Client: The target is the DUF1659 domain-containing protein from Mesobacillus maritimus.

Target sequence: MAQQHIKNTRLTLVYETGLNEKGEPIFKGKSYSTIKMSATADQLHQAAVALSGLCVNPLSSIERTDNYDVM

Starting nanobody, numbered sequentially: QVQLVESGGGLVQAGASLRLSCAASGSGLGAPINAMGWYRQAPGKQRELVAAIVDEVGILNYADSVKGRFTISRDRAKNMVYLQMNSLKPEDTAVYYCNFVTYQGGRLSHSWGQGTQVTVSS

Predicted complex (target, then binder):
């Protein structure tokens, strides 16, 4: 019977860094690939906001990506 | 309130290593999620984030200028944060500040240390 095992979790914080020539927001992402499997959505949200407090740019979104081995 | 005291700065030659320490004390250390970081400010420049750790979830963040040379670590049992600085360059010369950030009840809270001088001569 095939199984799915989480391989790693990536967290991406997307920041608004300015405006383009049309006045539309420019976004940049910062990714972290060492996220603990045990981290909950609440913990990740709190961590992202705390970390964003270290930066000058406003945080736009927080994205979680899980990768799996299918075995 | 969290209080922070930095130590370990000094004058060194280019290529040397230093380890900065930040001792944390006070109320608020028990928050399960918080960020600790190191900033630096050189004369005439803006304060910049050097490294940050949110160890509860596994976040390590480094400025591009220090990647591969600096390592941030945290010892929660001792309430210490360290910055191991290897292969130091004259451009690393700055006052280094420890920072503690929490997000609770919809509020960000910052605590700063007094800073420790690092000077790297050519």
């Amino acid at each position: 019977m095939a199984q799915q095992h989480i391989k790693n979790t990536r967290l991406t914080l997307v920041y608004e860094t300015g405006l383009n020539e049309k006045g539309e927001p420019i976004f940049k992402g910062k990714s972290y690939s060492t996220i603990k499997m045990s981290a909950t959505a609440d913990q990740l949200h709190q961590a992202a906001v705390a970390l964003s407090g270290l930066c000058v740019n406003p945080l736009s979104s927080i994205e979680r990506t899980d990768n799996y081995d299918v075995m | 309130q969290v209080q922070l005291v930095e130590s370990g700065g000094g004058l060194v030659q280019a290529g040397a290593s230093l380890r900065l320490s930040c001792a944390a004390s006070g109320s608020g250390l028990g928050a399960p999620i918080n960020a600790m970081g190191w900033y630096r400010q050189a004369p005439g420049k803006q304060r910049e984030l050097v490294a940050a750790i949110v160890d509860e979830v596994g976040i390590l963040n480094y400025a591009d200028s220090v990647k591969g040379r600096f390592t941030i670590s945290r010892d929660r049992a001792k309430n210490m944060v360290y910055l191991q600085m290897n292969s130091l360059k004259p451009e690393d010369t700055a006052v280094y500040y420890c920072n503690f950030v929490t997000y609770q009840g919809g509020r960000l809270s910052h605590s700063w240390g007094q800073g420790t001088q690092v000077t790297v001569s050519s």

Consultant: All structures and binding effects here are computed, not measured.

Client: The first step swaps Ile33Asn in the binder's CDR1 and Glu56Asp in CDR2. What happens?

Consultant: Computed binding goes up, and this becomes the incumbent. Asn33 keeps isoleucine's contacts with target Gln43, Gln46 and Ala47, while its amide adds a hydrogen bond to Gln46. The shorter Asp56 gives up a hydrogen bond to target Gln43. The new bond may outweigh the lost one, but neither swap is tested alone.

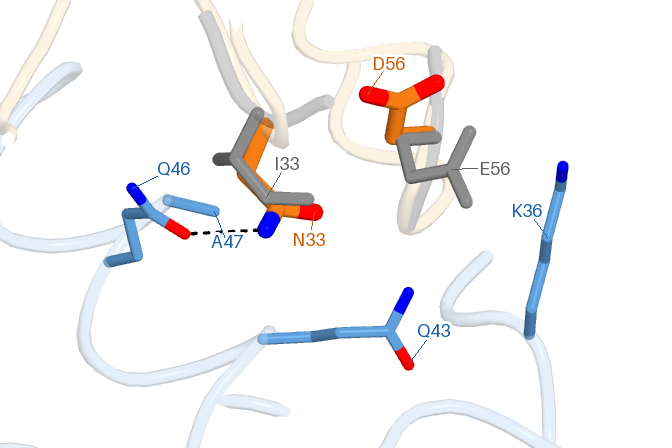
Ile33Asn and Glu56Asp near target Lys36, Gln43, Gln46 and Ala47, with old side chains gray, new ones orange and target residues blue. Throughout, dashed lines are the polar contacts of just the one model drawn; the discussion ignores those that don't recur across predictions.

Client: What about Gly58Gln in CDR2 with Leu108Trp in CDR3?

Consultant: That design is far less likely to bind, by the model. Gly58 has a backbone hydrogen bond to target Thr34, and Leu108 rests against target Val49 and Gly53. Both replacements are bulkier, but the variant has no reliable placement from which to read a cause.

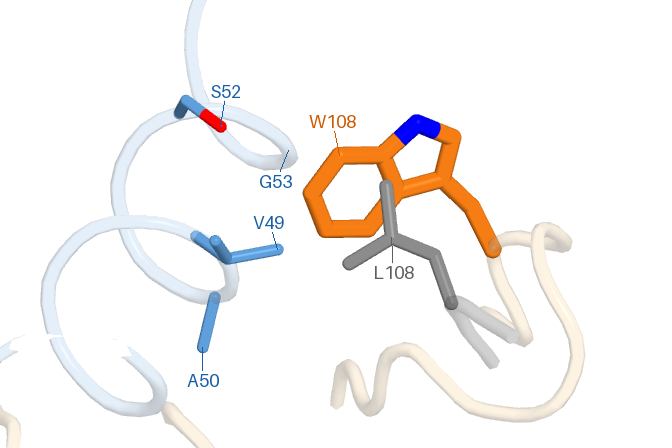
Leu108Trp with target Val49, Ala50, Ser52 and Gly53.

Client: And Leu108Trp with Asn61Asp in CDR2?

Consultant: It is predicted to bind more weakly. Asp61 turns a hydrogen bond with target Lys30 into a salt bridge, and Trp108 spreads onto target Ala50 and Ser52. However, binder Pro32, Asn99 and Val101 lose contacts, so the large ring may disturb the surrounding fit.

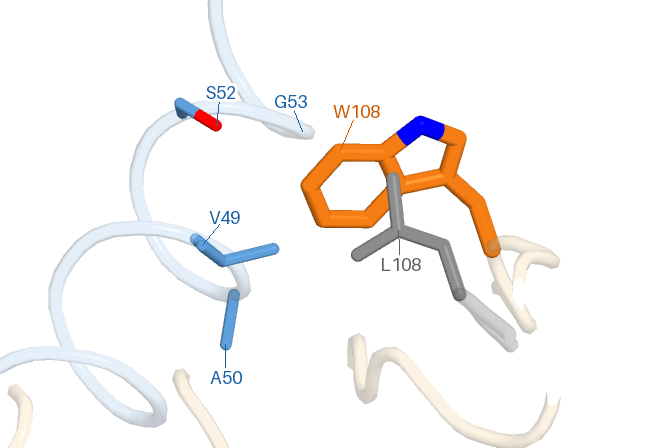
Leu108Trp beside target Val49, Ala50, Ser52 and Gly53.

Client: Suppose Gly58Gln, Asn61Asp and Leu108Trp go together?

Consultant: Computed binding falls sharply. Gln58 bonds to the backbone of target Lys36 instead of Thr34, while binder Asp55 loses its bond to Lys36 and Asn33 its bond to target Gln46. Only Gly58Gln separates this from the previous step, so glutamine appears costly in this setting.

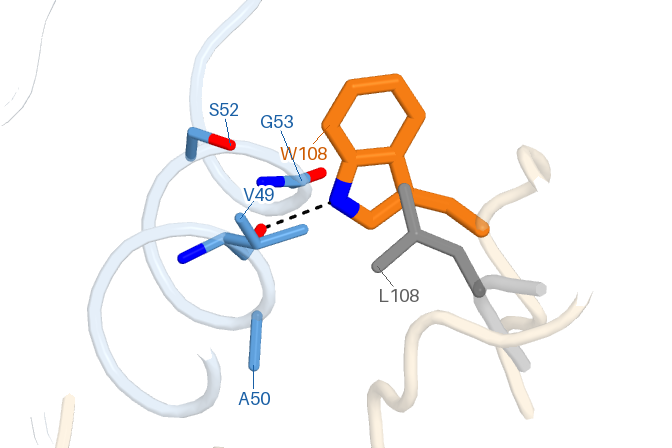
Leu108Trp near target Val49, Ala50, Ser52 and Gly53.

Client: How do Asp55Tyr and Gly58Tyr in CDR2 fare with Asn99His in CDR3?

Consultant: The model makes this more likely to bind, and all three carry forward. Tyr58 trades glycine's backbone bond for contact with target Ile35 and Lys36, whose hydrocarbon portions suit an aromatic ring. Tyr55 loses aspartate's bond and finds no lasting partner, while His99 touches target Leu54 as asparagine did. Tyr58 is a plausible contributor, though the credit is shared.

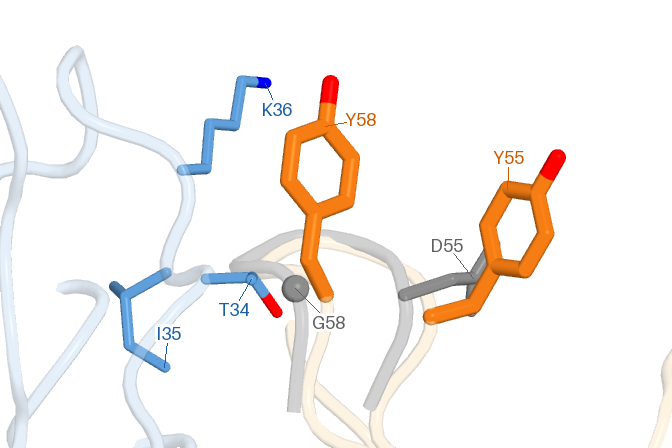
Gly58Tyr and Asp55Tyr with target Thr34, Ile35 and Lys36.

Client: Next come Tyr55Asp, Asn61Asp and, in CDR3, Val101Ala.

Consultant: The result is predicted to bind more tightly and takes over as incumbent. Asp61 pairs its negative charge with target Lys30 and keeps the hydrogen bond to target Tyr32. Position 55 stays disengaged. Ala101 gives up valine's contacts with target Gly53 and Leu54 and only grazes Ala50. The salt bridge may help, though it is not isolated.

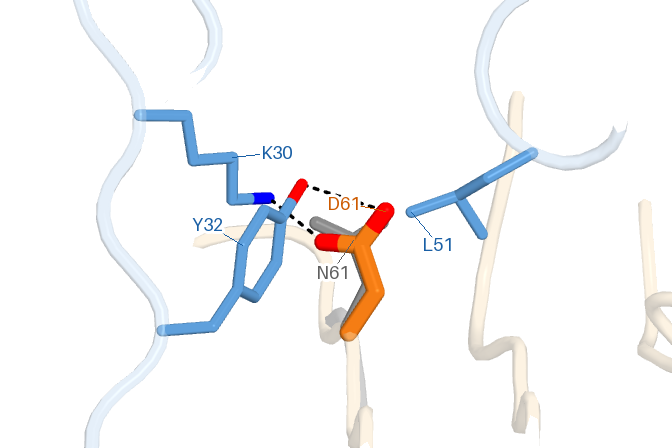
Asn61Asp with target Lys30, Tyr32 and Leu51.

Client: What of Tyr58Gln with the CDR3 swaps Thr102Leu and Leu108Trp?

Consultant: Computed binding drops steeply. Gln58 bonds to the backbone of target Lys36 but leaves Ile35. Leu102, like threonine, hardly reaches the target. Trp108 adds contact with target Ala50, yet binder Pro32, Val54 and Val57 lose contacts elsewhere.

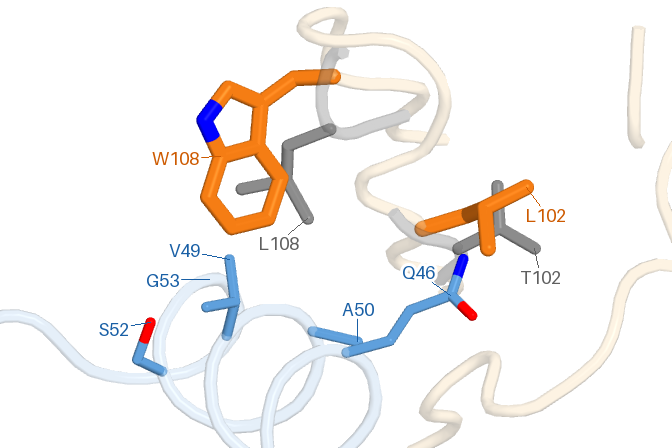
Leu108Trp and Thr102Leu with target Gln46, Val49, Ala50, Ser52 and Gly53.

Client: And Tyr58Gln with Gln104Val in CDR3?

Consultant: By the model, it is less likely to bind. Either residue at 104 only brushes target Gln46. Gln58 again exchanges contact with target Ile35 for a hydrogen bond, perhaps a poor trade, and binder His110 and Trp112 leave target Leu54.

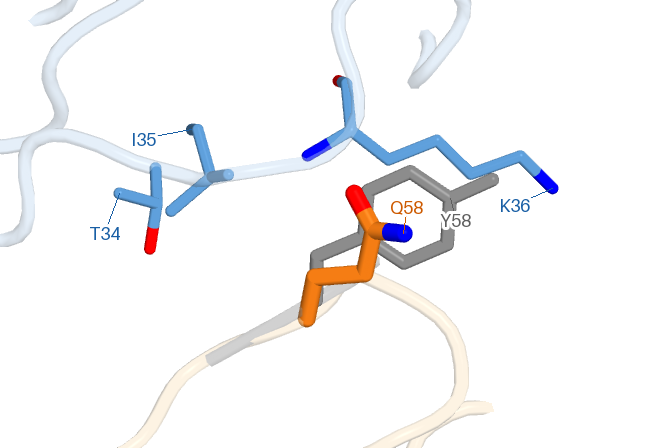
Tyr58Gln with target Thr34, Ile35 and Lys36.

Client: What do Tyr103Ala and Gln104Arg do in CDR3?

Consultant: They give much weaker predicted binding. Ala103 still touches target Gln46 and Val49, but the ring is gone, as is the backbone hydrogen bond to Gln46. Arg104 finds no stable partner, and binder Leu108 loses target Val49. The tyrosine may help seat this loop on the helix.

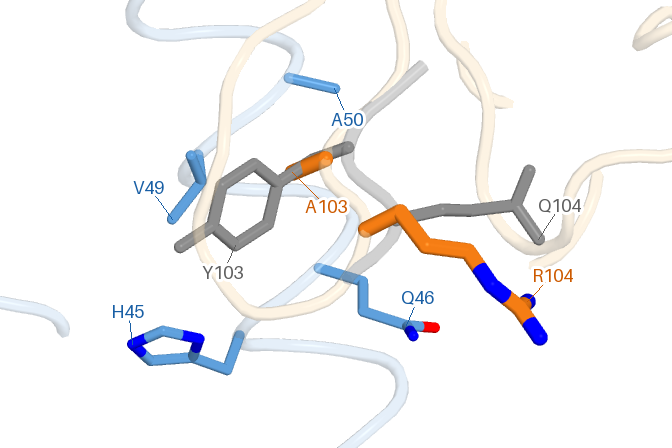
Tyr103Ala and Gln104Arg with target His45, Gln46, Val49 and Ala50.

Client: How about just Tyr58Gln and Thr102Leu?

Consultant: Computed binding goes down. Gln58 touches both target Ile35 and Lys36 here, and Leu102 stays peripheral, but binder Pro32 and Tyr103 lose packing against target Gln46. This pair fares worse still with Leu108Trp added, as seen earlier, which counts against the tryptophan.

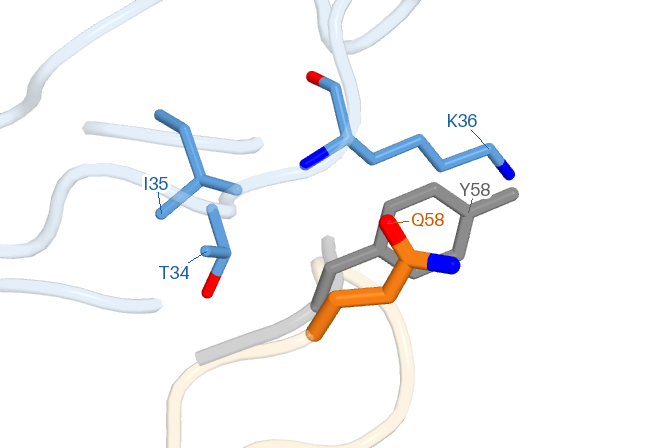
Tyr58Gln beside target Thr34, Ile35 and Lys36.

Client: Take Asn33Asp in CDR1 with Val57Pro and Asp61Arg in CDR2.

Consultant: The model rates it far less likely to bind and cannot place it with confidence. Proline lacks the backbone NH that Val57 may use in pairing with target Lys36. Arginine would put a positive charge near target Lys30, and Asp33 loses the amide that can donate a bond to target Gln46. Any of these could matter.

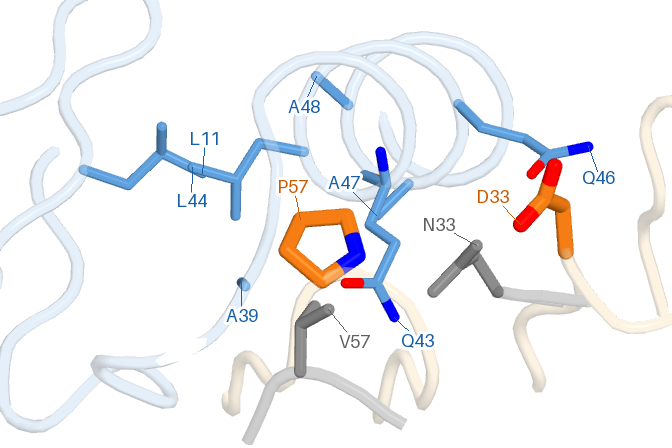
Val57Pro and Asn33Asp, laid onto the earlier design's pose, with target Leu11, Ala39, Gln43, Leu44, Gln46, Ala47 and Ala48.

Client: What about Asp61Glu, Tyr103Phe and Gln104Phe?

Consultant: Predicted binding is weaker. Glu61 keeps the salt bridge to target Lys30, but neighboring binder Tyr62 loses its backbone bond to that lysine. Phe103 still lies against the target helix, reaching His45, without the backbone bond to Gln46. Phe104 holds no contact. Even conservative swaps may shift the backbone unfavorably.

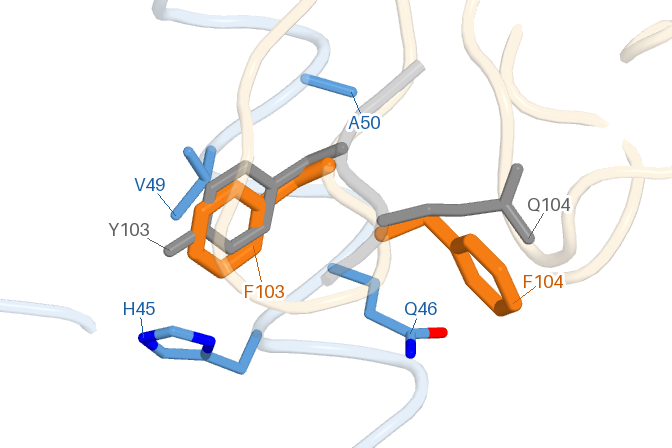
Tyr103Phe and Gln104Phe with target His45, Gln46, Val49 and Ala50.

Client: And Pro32Ile and Ala35Phe in CDR1, plus Tyr103Gly?

Consultant: Computed binding plunges, with no dependable pose. In the incumbent, Pro32 meets target Gln46 and Ala35 meets target Ala50. Phenylalanine may be too large there, while losing proline and gaining glycine could loosen both loops.

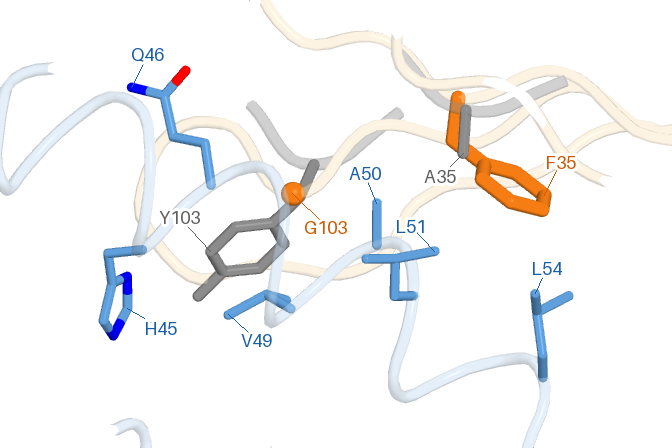
Tyr103Gly and Ala35Phe with target His45, Gln46, Val49, Ala50, Leu51 and Leu54.

Client: What if Tyr58Gln is paired with only Leu108Trp?

Consultant: It is predicted to bind much more weakly. Gln58 keeps tyrosine's partners and Trp108 adds target Ala50, while binder Pro32 loses target Gln46 and His110 loses target Leu54. These modest changes do not explain so large a fall.

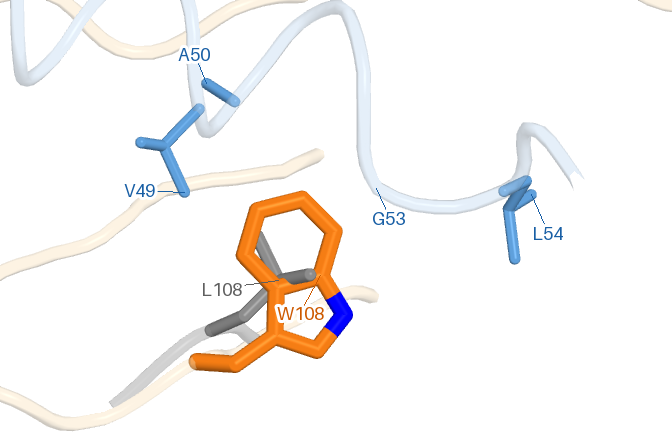
Leu108Trp with target Val49, Ala50, Gly53 and Leu54.

Client: How does CDR2 take Val57Ile, Tyr58Gln and Asp61Arg?

Consultant: Binding becomes far less likely, by the model. Ile57 preserves backbone pairing with target Lys36 and adds contact with Ala47, while Gln58 leaves target Ile35. Arg61 hydrogen-bonds to target Tyr15 and Tyr32, but the salt bridge to Lys30 disappears, along with binder Tyr62's bond to it. Charge reversal is a reasonable suspect.

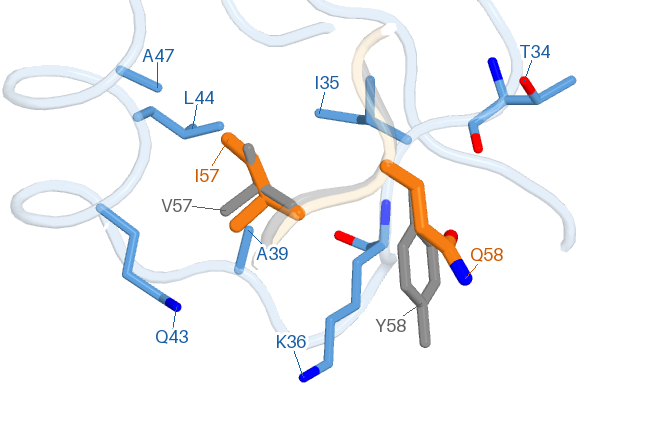
Val57Ile and Tyr58Gln with target Thr34, Ile35, Lys36, Ala39, Gln43, Leu44 and Ala47.

Client: Then Asn33Ile, Tyr58Gly and Thr102Ser?

Consultant: Computed binding declines. Ile33 cannot make the side-chain hydrogen bond to target Gln46. Gly58 regains its backbone bond to target Thr34 but has no ring to cover Ile35 and Lys36. Ser102 remains marginal. This fits a role for Asn33 and Tyr58 without separating them.

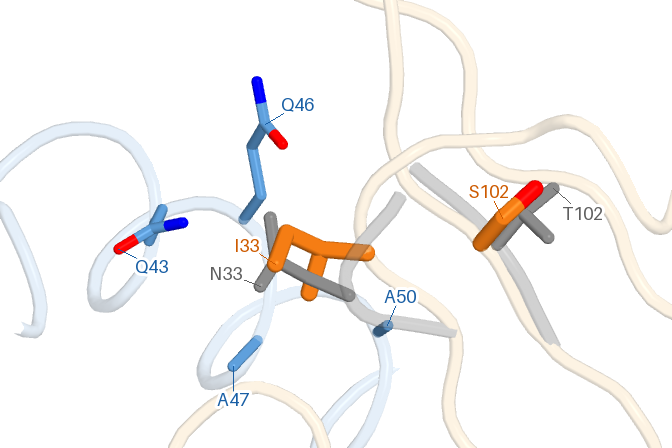
Asn33Ile and Thr102Ser with target Gln43, Gln46, Ala47 and Ala50.

Client: What follows from Tyr58Asn and Leu60Pro in CDR2, with Tyr103Phe?

Consultant: The design is much less likely to bind, by the model, and its placement is uncertain. Leu60 only skims target Tyr32, but proline could distort the backbone between binder Ile59 and Asp61, which both engage it. Losing the ring at 58 or the hydroxyl at 103 may also contribute.

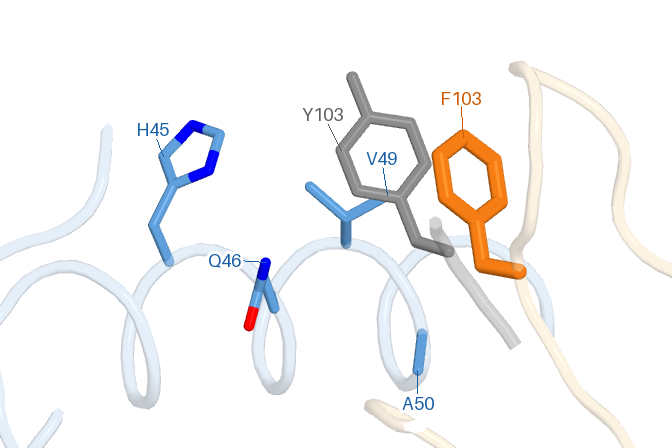
Tyr103Phe with target His45, Gln46, Val49 and Ala50.

Client: And Pro32Thr, Ile59Val and Leu60Tyr?

Consultant: These are predicted to weaken binding. Thr32 scarcely reaches target Gln46. Val59 keeps target Tyr32 and Leu51 but loses Ile35, suggesting that isoleucine's extra carbon helps fill this hydrophobic patch. Tyr60 engages no more than leucine did.

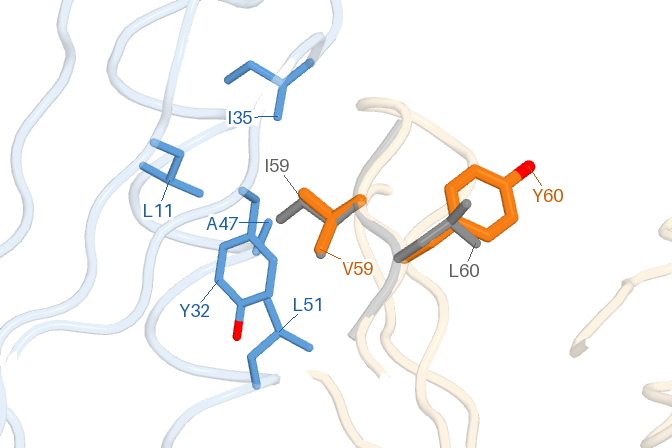
Ile59Val and Leu60Tyr with target Leu11, Tyr32, Ile35, Ala47 and Leu51.

Client: What about Tyr58Gly and Thr102Leu with His110Ser in CDR3?

Consultant: Computed binding goes down. Gly58 loses the ring's contacts, Ser110 loses histidine's contact with target Leu54, and Leu102 still only grazes target Ala50. Backbone bonds form from binder Gly58 to target Thr34 and from Asp55 and Asp56 to target Lys36, but apparently do not compensate.

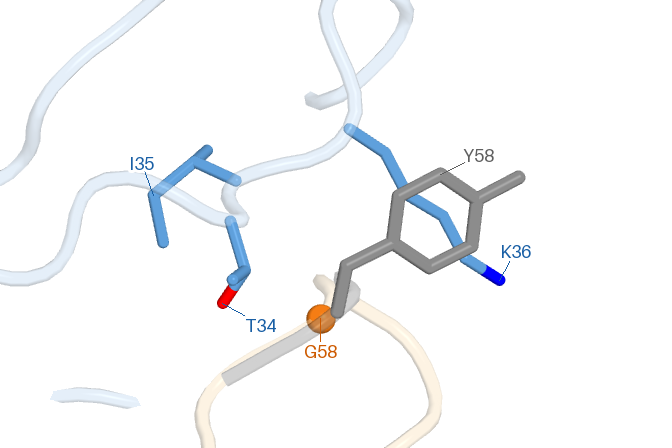
Tyr58Gly with target Thr34, Ile35 and Lys36.

Client: Which design comes out best overall?

Consultant: The incumbent from the sixth step, carrying Ile33Asn, Glu56Asp, Gly58Tyr, Asn61Asp, Asn99His and Val101Ala, with Asp55 restored. It is predicted to bind far more tightly than the start, although confidence in its interface is only moderate.

Final sequence: QVQLVESGGGLVQAGASLRLSCAASGSGLGAPNNAMGWYRQAPGKQRELVAAIVDDVYILDYADSVKGRFTISRDRAKNMVYLQMNSLKPEDTAVYYCHFATYQGGRLSHSWGQGTQVTVSS

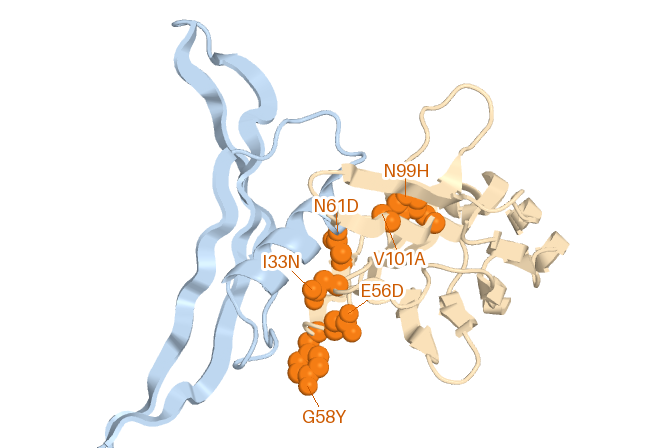
The whole final complex, with the target pale blue, the binder pale orange and side chains that differ from the start as orange spheres.

Client: So what does this target want from a binder?

Consultant: Along the target helix, the predictions favor an amide at binder position 33 to bond with Gln46, supported by Pro32 and a small Ala35. Binder Tyr103 and Leu108 cover target Val49, while Tyr39, His99, His110 and Trp112 gather around target Leu54.

In CDR2, they favor Val57 pairing its backbone with target Lys36, an aromatic ring at 58 against target Ile35 and Lys36, and isoleucine at 59 among target Tyr32, Ile35 and Leu51. Position 61 suits a short acidic side chain facing target Lys30.

The clearest things to avoid are tryptophan at 108 and glutamine at 58. Arginine at 61, proline at 57 or 60, and loss of the ring at 103 also accompany large predicted losses, though always alongside other swaps. Hydrophobic replacements at 102 and 104 find little to touch.